# An antibody Fv against the EF1B nucleotide exchange domain

Target sequence: MGMAMAVYRIYPEENADLAQLVDEISKIDKVKSVQREPIAFGLEVIKVGILFDDKKDKPEETEEKIRSLAGVREMESLDVTLIS

Starting Fv: VH: QVQLQESGPGLVKPSETLSLTCTVSGGSILSDYVAVGWIRQPPGKGLEWIGSINRFRSTQYNPSLKSRVTISVDTSKNQFSLKMNSMTAADTAVYYCAREYYEIVDVDDMQITKRAEYWGQGTLVTVSS VL: QSALTQPPSVSGAPGQRVAISCTGSSANIGGGALVHWYQQLPRTAPKLLIYGNDKRPSGVPDRFSGSQSGTSASLVITGLQPEDEADYFCQSYDNFFFSVVFGTGTKVTVL

Folding the sequences together gives this model.
Amino acid sequence: MGMAMAVYRIYPEENADLAQLVDEISKIDKVKSVQREPIAFGLEVIKVGILFDDKKDKPEETEEKIRSLAGVREMESLDVTLIS
Amino acid sequence: QVQLQESGPGLVKPSETLSLTCTVSGGSILSDYVAVGWIRQPPGKGLEWIGSINRFRSTQYNPSLKSRVTISVDTSKNQFSLKMNSMTAADTAVYYCAREYYEIVDVDDMQITKRAEYWGQGTLVTVSS
Amino acid sequence: QSALTQPPSVSGAPGQRVAISCTGSSANIGGGALVHWYQQLPRTAPKLLIYGNDKRPSGVPDRFSGSQSGTSASLVITGLQPEDEADYFCQSYDNFFFSVVFGTGTKVTVL
């Protein structure tokens, strides 16, 4: 019935340049939100929100674009729900 | 008016699987901004959220329980269920099903709010030999 | 991950004001997650009492109010009545674990 967001956690490769990876993710169409998250001392992951129209789109194409970027080791789906 | 009713066994043996069903009347379990889920309360203790599922079939589970919990829906019966493996005495509790309001309230921060608007009356599950 | 901390009990005479604190962390309340409150009368299911920090559902008396500041929230009951004797739970959300977090619970006793 409206706009939805798929939220993911991106686990980078051990030697990835996180600033560059955040920049590349941020340029992908439908990516709305990109945040670095500390998970331990000196270790960070990236939380990403993909906006889509739940009647016209699915997030899978955008997910695959992110997954194919250099430096992405793993991508975990956290949530899919409607925005207000 | 939305009503929820738990059903299932009140007694489970140690190491066995708990299986509970919640029947919902007066509203769809797959509505916009709705999640359905389970909350438990050990006797004399506080509330512990178990998990929930929404119309996108997106599931969230309490991290401490995730490895042994599955929540599923049966849309034809407007029902949802809980399976919890490897039950122990520590799992003795009143189990509530709930219909939750659930949305992202801040897109930039990916901020989520979730609240249990409708509760079942609860069913006591005792884990004993 | 961590439960929200509430005092185990508070008490007041009829007509008095009581306040219940709910303390979280930067992972939940301090990160902007909304706080909800539930009343659980003896031997009953919890009932939503306050949502979105300070909003009352229809049918909840205006002597119940909520607020949030920093990493904490507060539920205030004014004009305390004997039927307010119950357990009260706060609840927020952990946006790192994507999980609902309840407070430890507070028993309100009416003297």
């Amino acid at each position: 019935m409206g706009m939805a967001m798929a939220v993911y956690r991106i686990y980078p490769e051990e030697n990835a340049d996180l600033a560059q990876l955040v920049d590349e993710i941020s340029k992908i169409d439908k990516v709305k939100s990109v945040q670095r998250e500390p998970i331990a001392f000196g270790l960070e992951v990236i939380k990403v929100g993909i906006l889509f129209d739940d009647k016209k789109d699915k997030p899978e194409e955008t997910e695959e674009k992110i997954r194919s970027l250099a430096g992405v080791r793993e991508m975990e789906s956290l949530d899919v729900t409607l925005i207000s | 008016q939305v009503q929820l009713q738990e059903s299932g066994p009140g007694l489970v043996k140690p190491s066995e699987t708990l299986s509970l069903t919640c029947t919902v009347s007066g509203g769809s379990i797959l509505s916009d901004y709705v999640a359905v889920g389970w909350i438990r309360q050990p006797p004399g203790k506080g509330l512990e959220w178990i998990g929930s599922i929404n119309r996108f079939r997106s599931t969230q589970y309490n991290p401490s329980l995730k490895s042994r919990v599955t929540i599923s829906v049966d849309t034809s019966k407007n029902q949802f269920s809980l399976k919890m493996n490897s039950m122990t005495a520590a799992d003795t509790a009143v189990y509530y099903c709930a219909r939750e309001y659930y949305e992202i309230v801040d897109v930039d921060d990916m901020q989520i709010t979730k609240r249990a608007e409708y509760w079942g009356q609860g069913t006591l599950v005792t884990v004993s030999s | 991950q961590s439960a929200l901390t509430q005092p185990p009990s508070v008490s007041g005479a009829p007509g008095q004001r009581v306040a219940i604190s709910c303390t979280g962390s930067s992972a939940n309340i301090g990160g902007g997650a909304l706080v909800h409150w539930y009343q659980q009368l003896p031997r009953t299911a919890p009932k939503l009492l306050i949502y979105g920090n300070d909003k009352r559902p229809s049918g909840v008396p205006d002597r119940f109010s909520g607020s949030q500041s920093g990493t904490s929230a507060s539920l205030v009951i004014t004009g305390l009545q004997p039927e307010d004797e119950a357990d009260y739970f706060c609840q927020s959300y952990d946006n790192f674990f994507f999980s609902v977090v309840f407070g430890t619970g507070t028993k309100v006793t009416v003297l």

The target is a DPANN archaeal protein containing the guanine nucleotide exchange domain of translation elongation factor EF1B beta/delta. The site is mostly strands, with hydrophobic target residues such as M5, V7 and L82 among charged K32, K47 and D79. All three heavy-chain CDRs and CDR-L3 touch it. Numbering is sequential along each chain.

All structures and binding effects here are computed, not measured. Each design is made from the best so far, the baseline, and compared with it.

## The target's C-terminal strand and tail

Heavy-chain Y33R/Q60S with light-chain F98R is predicted to be neutral, so the starting Fv remains the baseline. In CDR-H1, R33 keeps the hydrogen bond to the backbone of target I83 but loses packing against L82. In CDR-H2, S60 gives up only glancing contacts. Light-chain R98, in CDR-L3, forms a salt bridge with target D79, a gain perhaps offset by leaving V7 and placing positive charge beside K47.

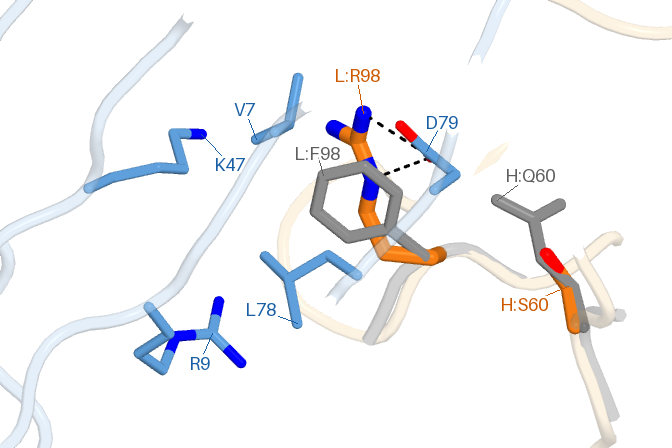
Light-chain F98R and heavy-chain Q60S with target K47, L78 and D79; old side chains are gray, new ones orange and target residues blue. Here and below, any dashes link polar atoms that lie close in one sampled model; the text goes by what most predictions agree on, which may be fewer bonds.

Heavy-chain Y33F/T59I/Q60N is predicted to be beneficial and becomes the baseline. F33 trades tyrosine's hydrogen bond for broader packing across target L82, I83 and S84. Heavy-chain N60 bonds to the backbone of target L78, which the longer glutamine only grazes, while heavy-chain position 59 stays off the target. Either new interaction could explain the gain.

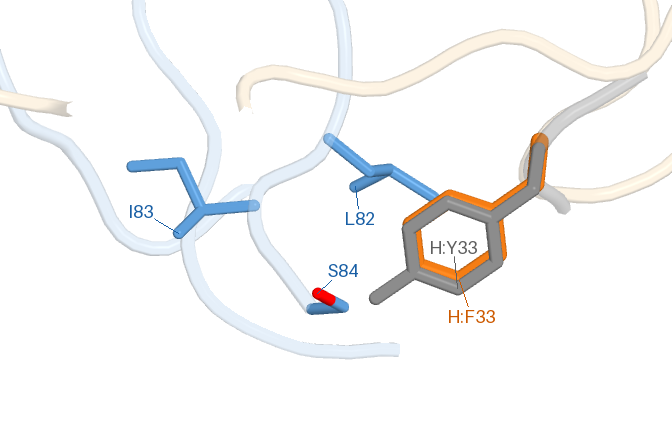
Heavy-chain Y33F with target L82, I83 and S84.

For heavy-chain N54Q/D109N, the predicted effect is deleterious, and neither change is kept. In CDR-H3, N109 preserves the hydrogen bond to target Q35. In CDR-H2, Q54 still bonds to target V80 and adds a bond to D79. However, heavy-chain S58 and I104 lose their bonds to the target backbone, suggesting that the longer amide disturbs the fit along the strand.

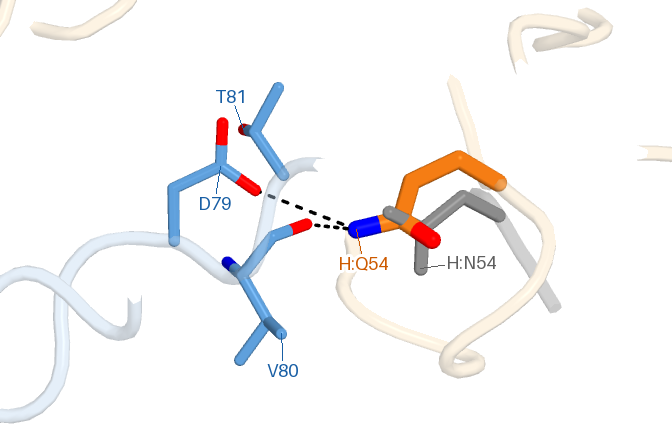
Heavy-chain N54Q with target D79, V80 and T81.

Heavy-chain F33E/D108Q is predicted to be deleterious and is dropped. E33 replaces the ring's packing with a hydrogen bond to target S84. In CDR-H3, Q108 exchanges a salt bridge with target K32 for backbone hydrogen bonds involving S33 and Q35. The new polar contacts apparently do not repay these losses.

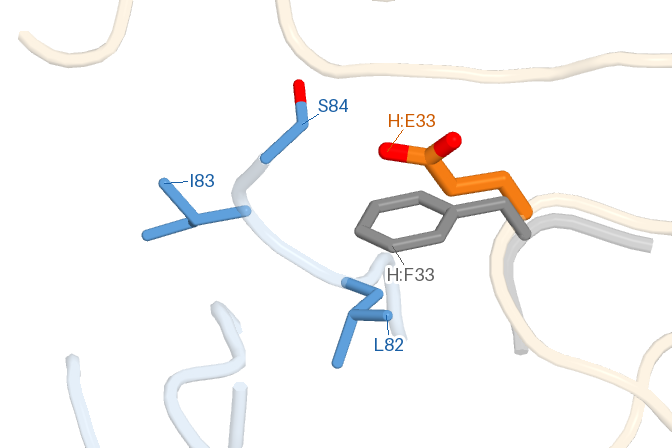
Heavy-chain F33E beside target L82, I83 and S84.

## CDR-H3 on the target sheet

Heavy-chain I104V/Q111L is predicted to be beneficial, and both changes carry forward. The smaller V104 retains packing against target M5 and I83 and the backbone pairing with L82. Heavy-chain position 111 has no lasting target contact before or after. Nearby, heavy-chain V107 shifts from target M5 to L51, so the loop may settle better, though the contacts offer no clear explanation.

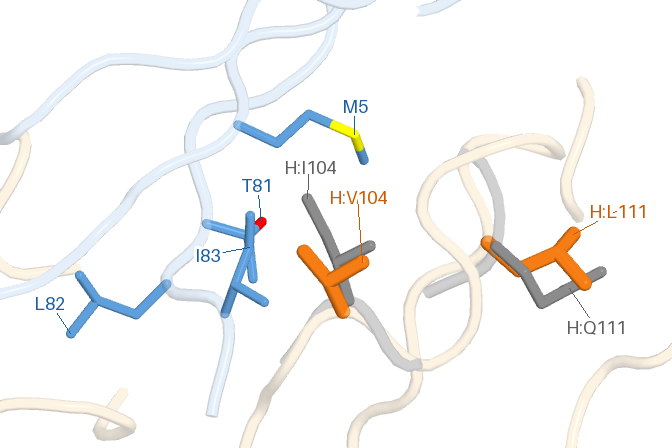
Heavy-chain I104V/Q111L with target M5, T81, L82 and I83.

The prediction for heavy-chain E100F/Y102H is beneficial, making this design the baseline. H102 rests against target T81 as tyrosine does, and adds a hydrogen bond to D79 and a backbone hydrogen bond with T81. A compact polar ring plausibly suits this acid and hydroxyl pair. Heavy-chain position 100 stays clear of the target but could contribute through loop shape.

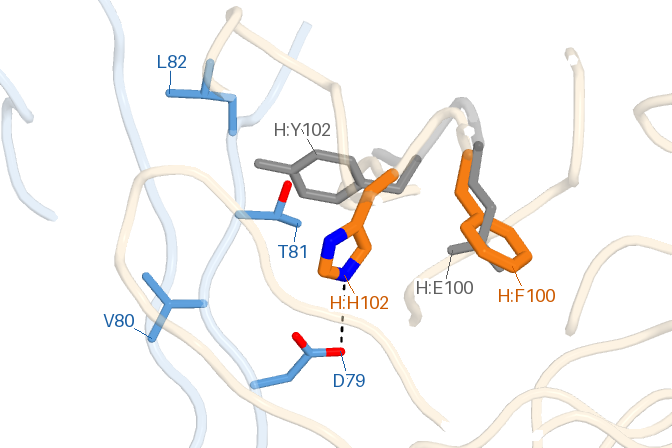
Heavy-chain E100F/Y102H with target D79 through L82.

## CDR-H2 and its neighbouring loops

Heavy-chain R55Y/H102Y is predicted to be deleterious, and the baseline stands. Y55 contacts target M1 but forfeits arginine's salt bridge with D54. Restoring heavy-chain Y102 removes the hydrogen bonds with target D79 and T81. Both changes sacrifice polar interactions, and their costs cannot be separated.

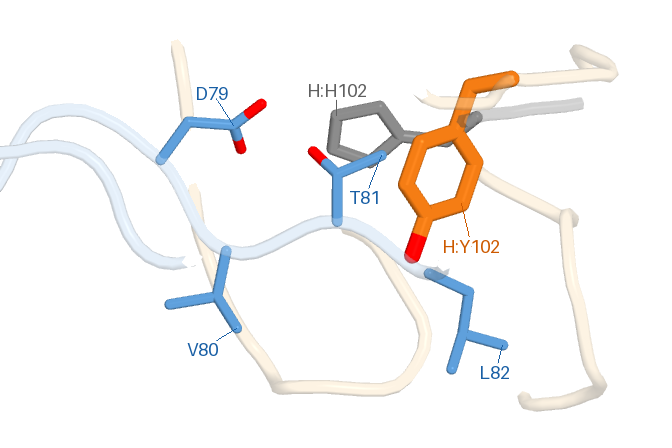
Heavy-chain H102Y with target D79 through L82.

Combining heavy-chain N54V/F56M with light-chain F98H is predicted to be strongly deleterious, and nothing is kept. Heavy-chain V54 lacks the amide that bonds to the backbone of target V80. Heavy-chain F56 spans target A4, F52, D54 and V80 through L82, whereas methionine finds no stable contact. Light-chain H98 bonds to target D79 but leaves V7 and K47. Losing the broad CDR-H2 ring contact is a plausible main cause, though it is not isolated.

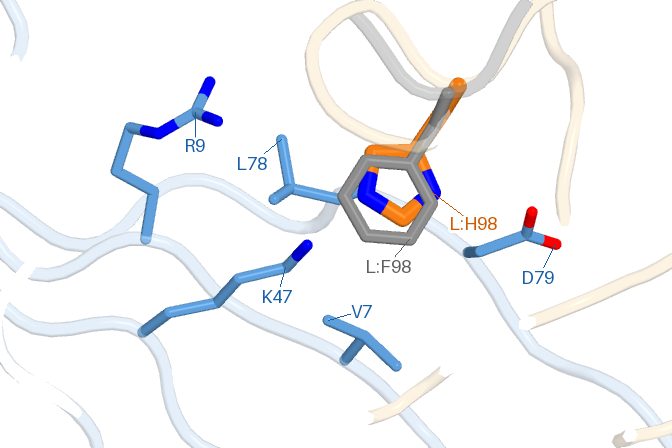
Light-chain F98H with target V7, K47, L78 and D79.

Heavy-chain S58A with light-chain N95D is predicted to be neutral and is not adopted. Heavy-chain A58 still touches target V80 without bonding to its backbone. In CDR-L3, D95 loses a backbone hydrogen bond with target K47. Both bonds appear dispensable here.

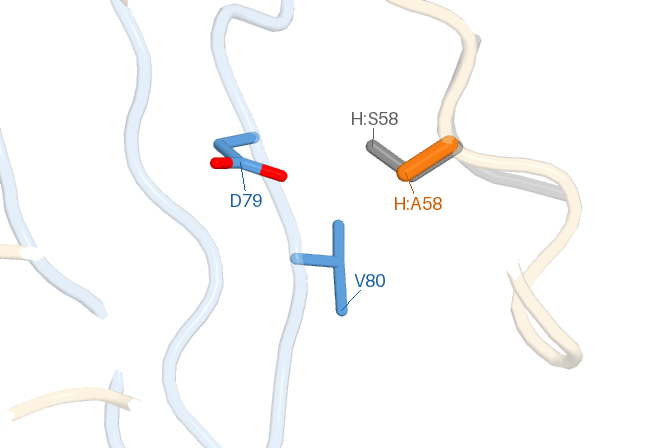
Heavy-chain S58A with target D79 and V80.

## Around target L82 and I83

Heavy-chain V104D/T113D is predicted to be strongly deleterious and is discarded. D104 keeps its backbone pairing with target L82 but no longer packs against that residue or M5. Placing a carboxylate among hydrophobic groups probably carries a desolvation cost. Heavy-chain position 113, also in CDR-H3, remains out of contact, though its new charge could matter indirectly.

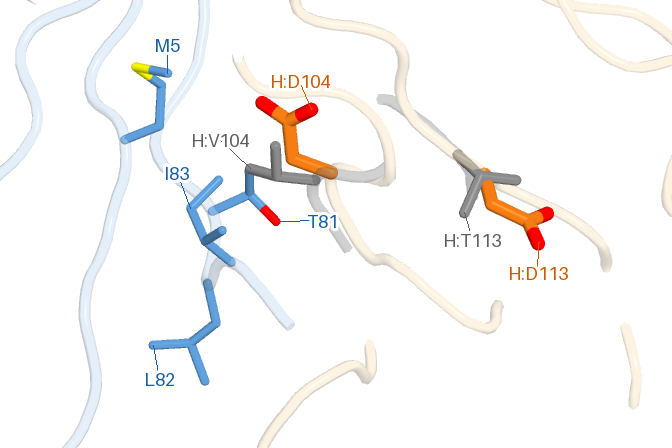
Heavy-chain V104D/T113D with target M5, T81, L82 and I83.

For heavy-chain F33N/R55F with light-chain Y93K, the prediction is deleterious, leaving the baseline in place. Heavy-chain N33 only brushes the target's tail, and heavy-chain F55 cannot form the salt bridge with target D54. In CDR-L3, K93 turns a hydrogen bond to target D79 into a salt bridge, apparently too little compensation. Heavy-chain V104 also loses its backbone pairing.

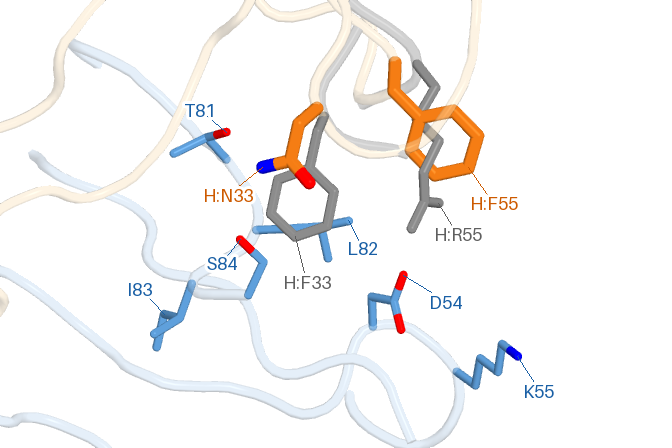
Heavy-chain F33N/R55F with target D54, K55 and T81 through S84.

Heavy-chain S31A/F33Y is predicted to be neutral, so the baseline holds. Position 31 in CDR-H1 stays away from the target. Heavy-chain Y33 retains the packing across target L82, I83 and S84 and adds a bond to the I83 backbone. The ring seems to matter more than the hydroxyl.

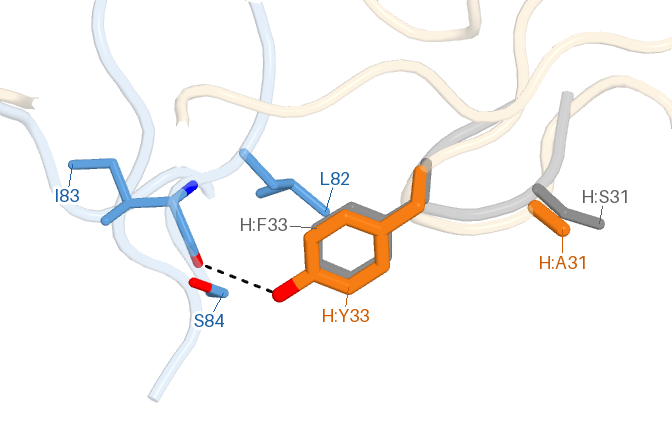
Heavy-chain S31A/F33Y with target L82, I83 and S84.

## Across the sheet, from CDR-L3 to CDR-H1

Pairing heavy-chain I112A with light-chain N95L has a neutral predicted effect, and neither carries forward. In CDR-H3, A112 loses most of isoleucine's contact with target D79. Light-chain L95 gives up the backbone hydrogen bond with target K47, again suggesting that this bond contributes little.

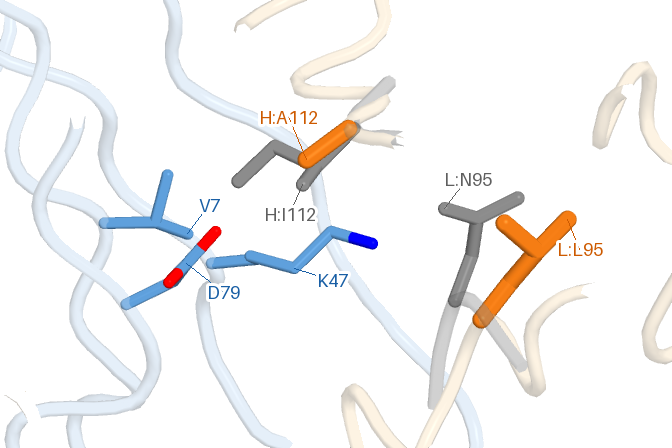
Heavy-chain I112A and light-chain N95L with target V7, K47 and D79.

Heavy-chain F33V/V107I is predicted to be deleterious and is set aside. V33 loses the ring's contacts with the target's tail, probably for lack of reach. In CDR-H3, I107 holds on to target L51 and I83 but loses M5 and K32. Hydrophobicity alone does not seem to preserve the fit.

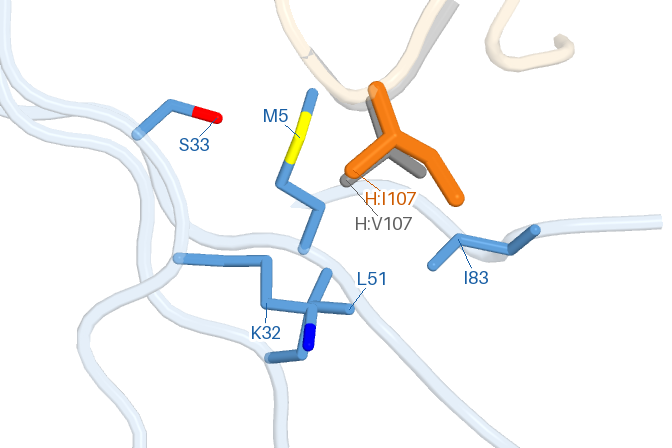
Heavy-chain V107I with target M5, K32, S33, L51 and I83.

Heavy-chain D32E with light-chain F98I is predicted to be neutral, and the baseline is unchanged. In CDR-H1, the longer E32 reaches a salt bridge with target K55 but remains near the like-charged D54. Light-chain I98 keeps contact with target L78 and D79 while losing V7 and K47. These effects may be small or may cancel.

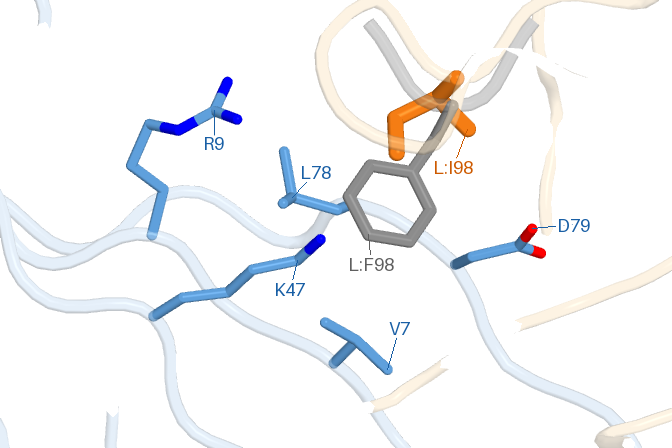
Light-chain F98I with target V7, K47, L78 and D79.

Heavy-chain F33N/V104I is predicted to be deleterious and is not retained. N33 touches target L82 but loses I83 and S84. Heavy-chain I104 contacts the same target residues as valine, so the missing ring is the likelier cause, although the extra bulk may also count.

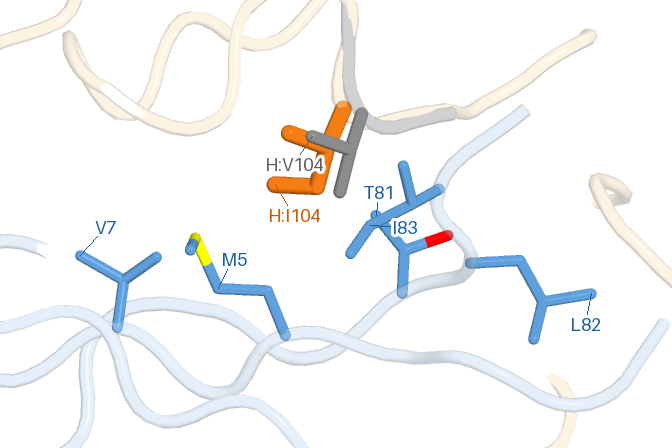
Heavy-chain V104I with target M5, T81, L82 and I83.

## The whole interface

The best design carries heavy-chain Y33F/T59I/Q60N/E100F/Y102H/I104V/Q111L and the original light chain. Together these changes are predicted to be strongly beneficial relative to the start, and the interface is modelled with confidence.

Final Fv: VH: QVQLQESGPGLVKPSETLSLTCTVSGGSILSDFVAVGWIRQPPGKGLEWIGSINRFRSINYNPSLKSRVTISVDTSKNQFSLKMNSMTAADTAVYYCARFYHEVVDVDDMLITKRAEYWGQGTLVTVSS VL: QSALTQPPSVSGAPGQRVAISCTGSSANIGGGALVHWYQQLPRTAPKLLIYGNDKRPSGVPDRFSGSQSGTSASLVITGLQPEDEADYFCQSYDNFFFSVVFGTGTKVTVL

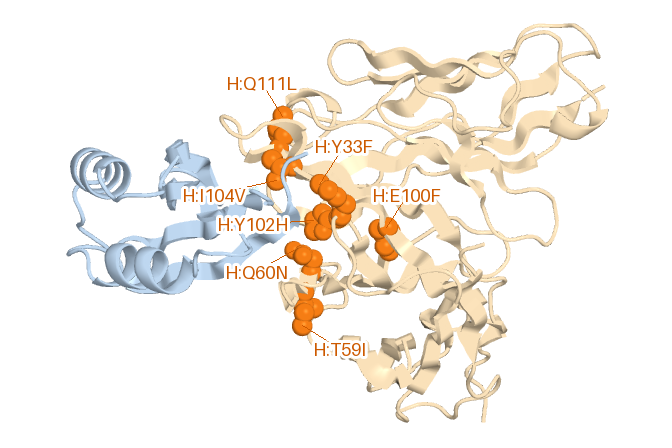
The final complex, with the target pale blue, the binder pale orange and side chains that differ from the start as orange spheres.

The predictions favor a binder that follows the target's C-terminal strand, bonding to its backbone and covering the hydrophobic surface around it. Because every design combines changes, preferences at single positions are inferences.

On the heavy chain, the favored packing comes from a large residue at 33, preferably phenylalanine or tyrosine, phenylalanine at 56, and compact valines at 104 and 107. The favored polar residues are heavy-chain N54 and N60 against the target backbone, heavy-chain R55 facing target D54, and heavy-chain H102 facing target D79. Heavy-chain M110 and light-chain F96 also pack broadly, but their alternatives are untested. Heavy-chain 31, 32, 58 and 112 and light-chain 95 and 98 appear to allow some variation.

The predictions argue against short or acidic residues at heavy-chain 33, negative charge at heavy-chain 104, and giving up broad packing or backbone pairing for an extra side-chain hydrogen bond.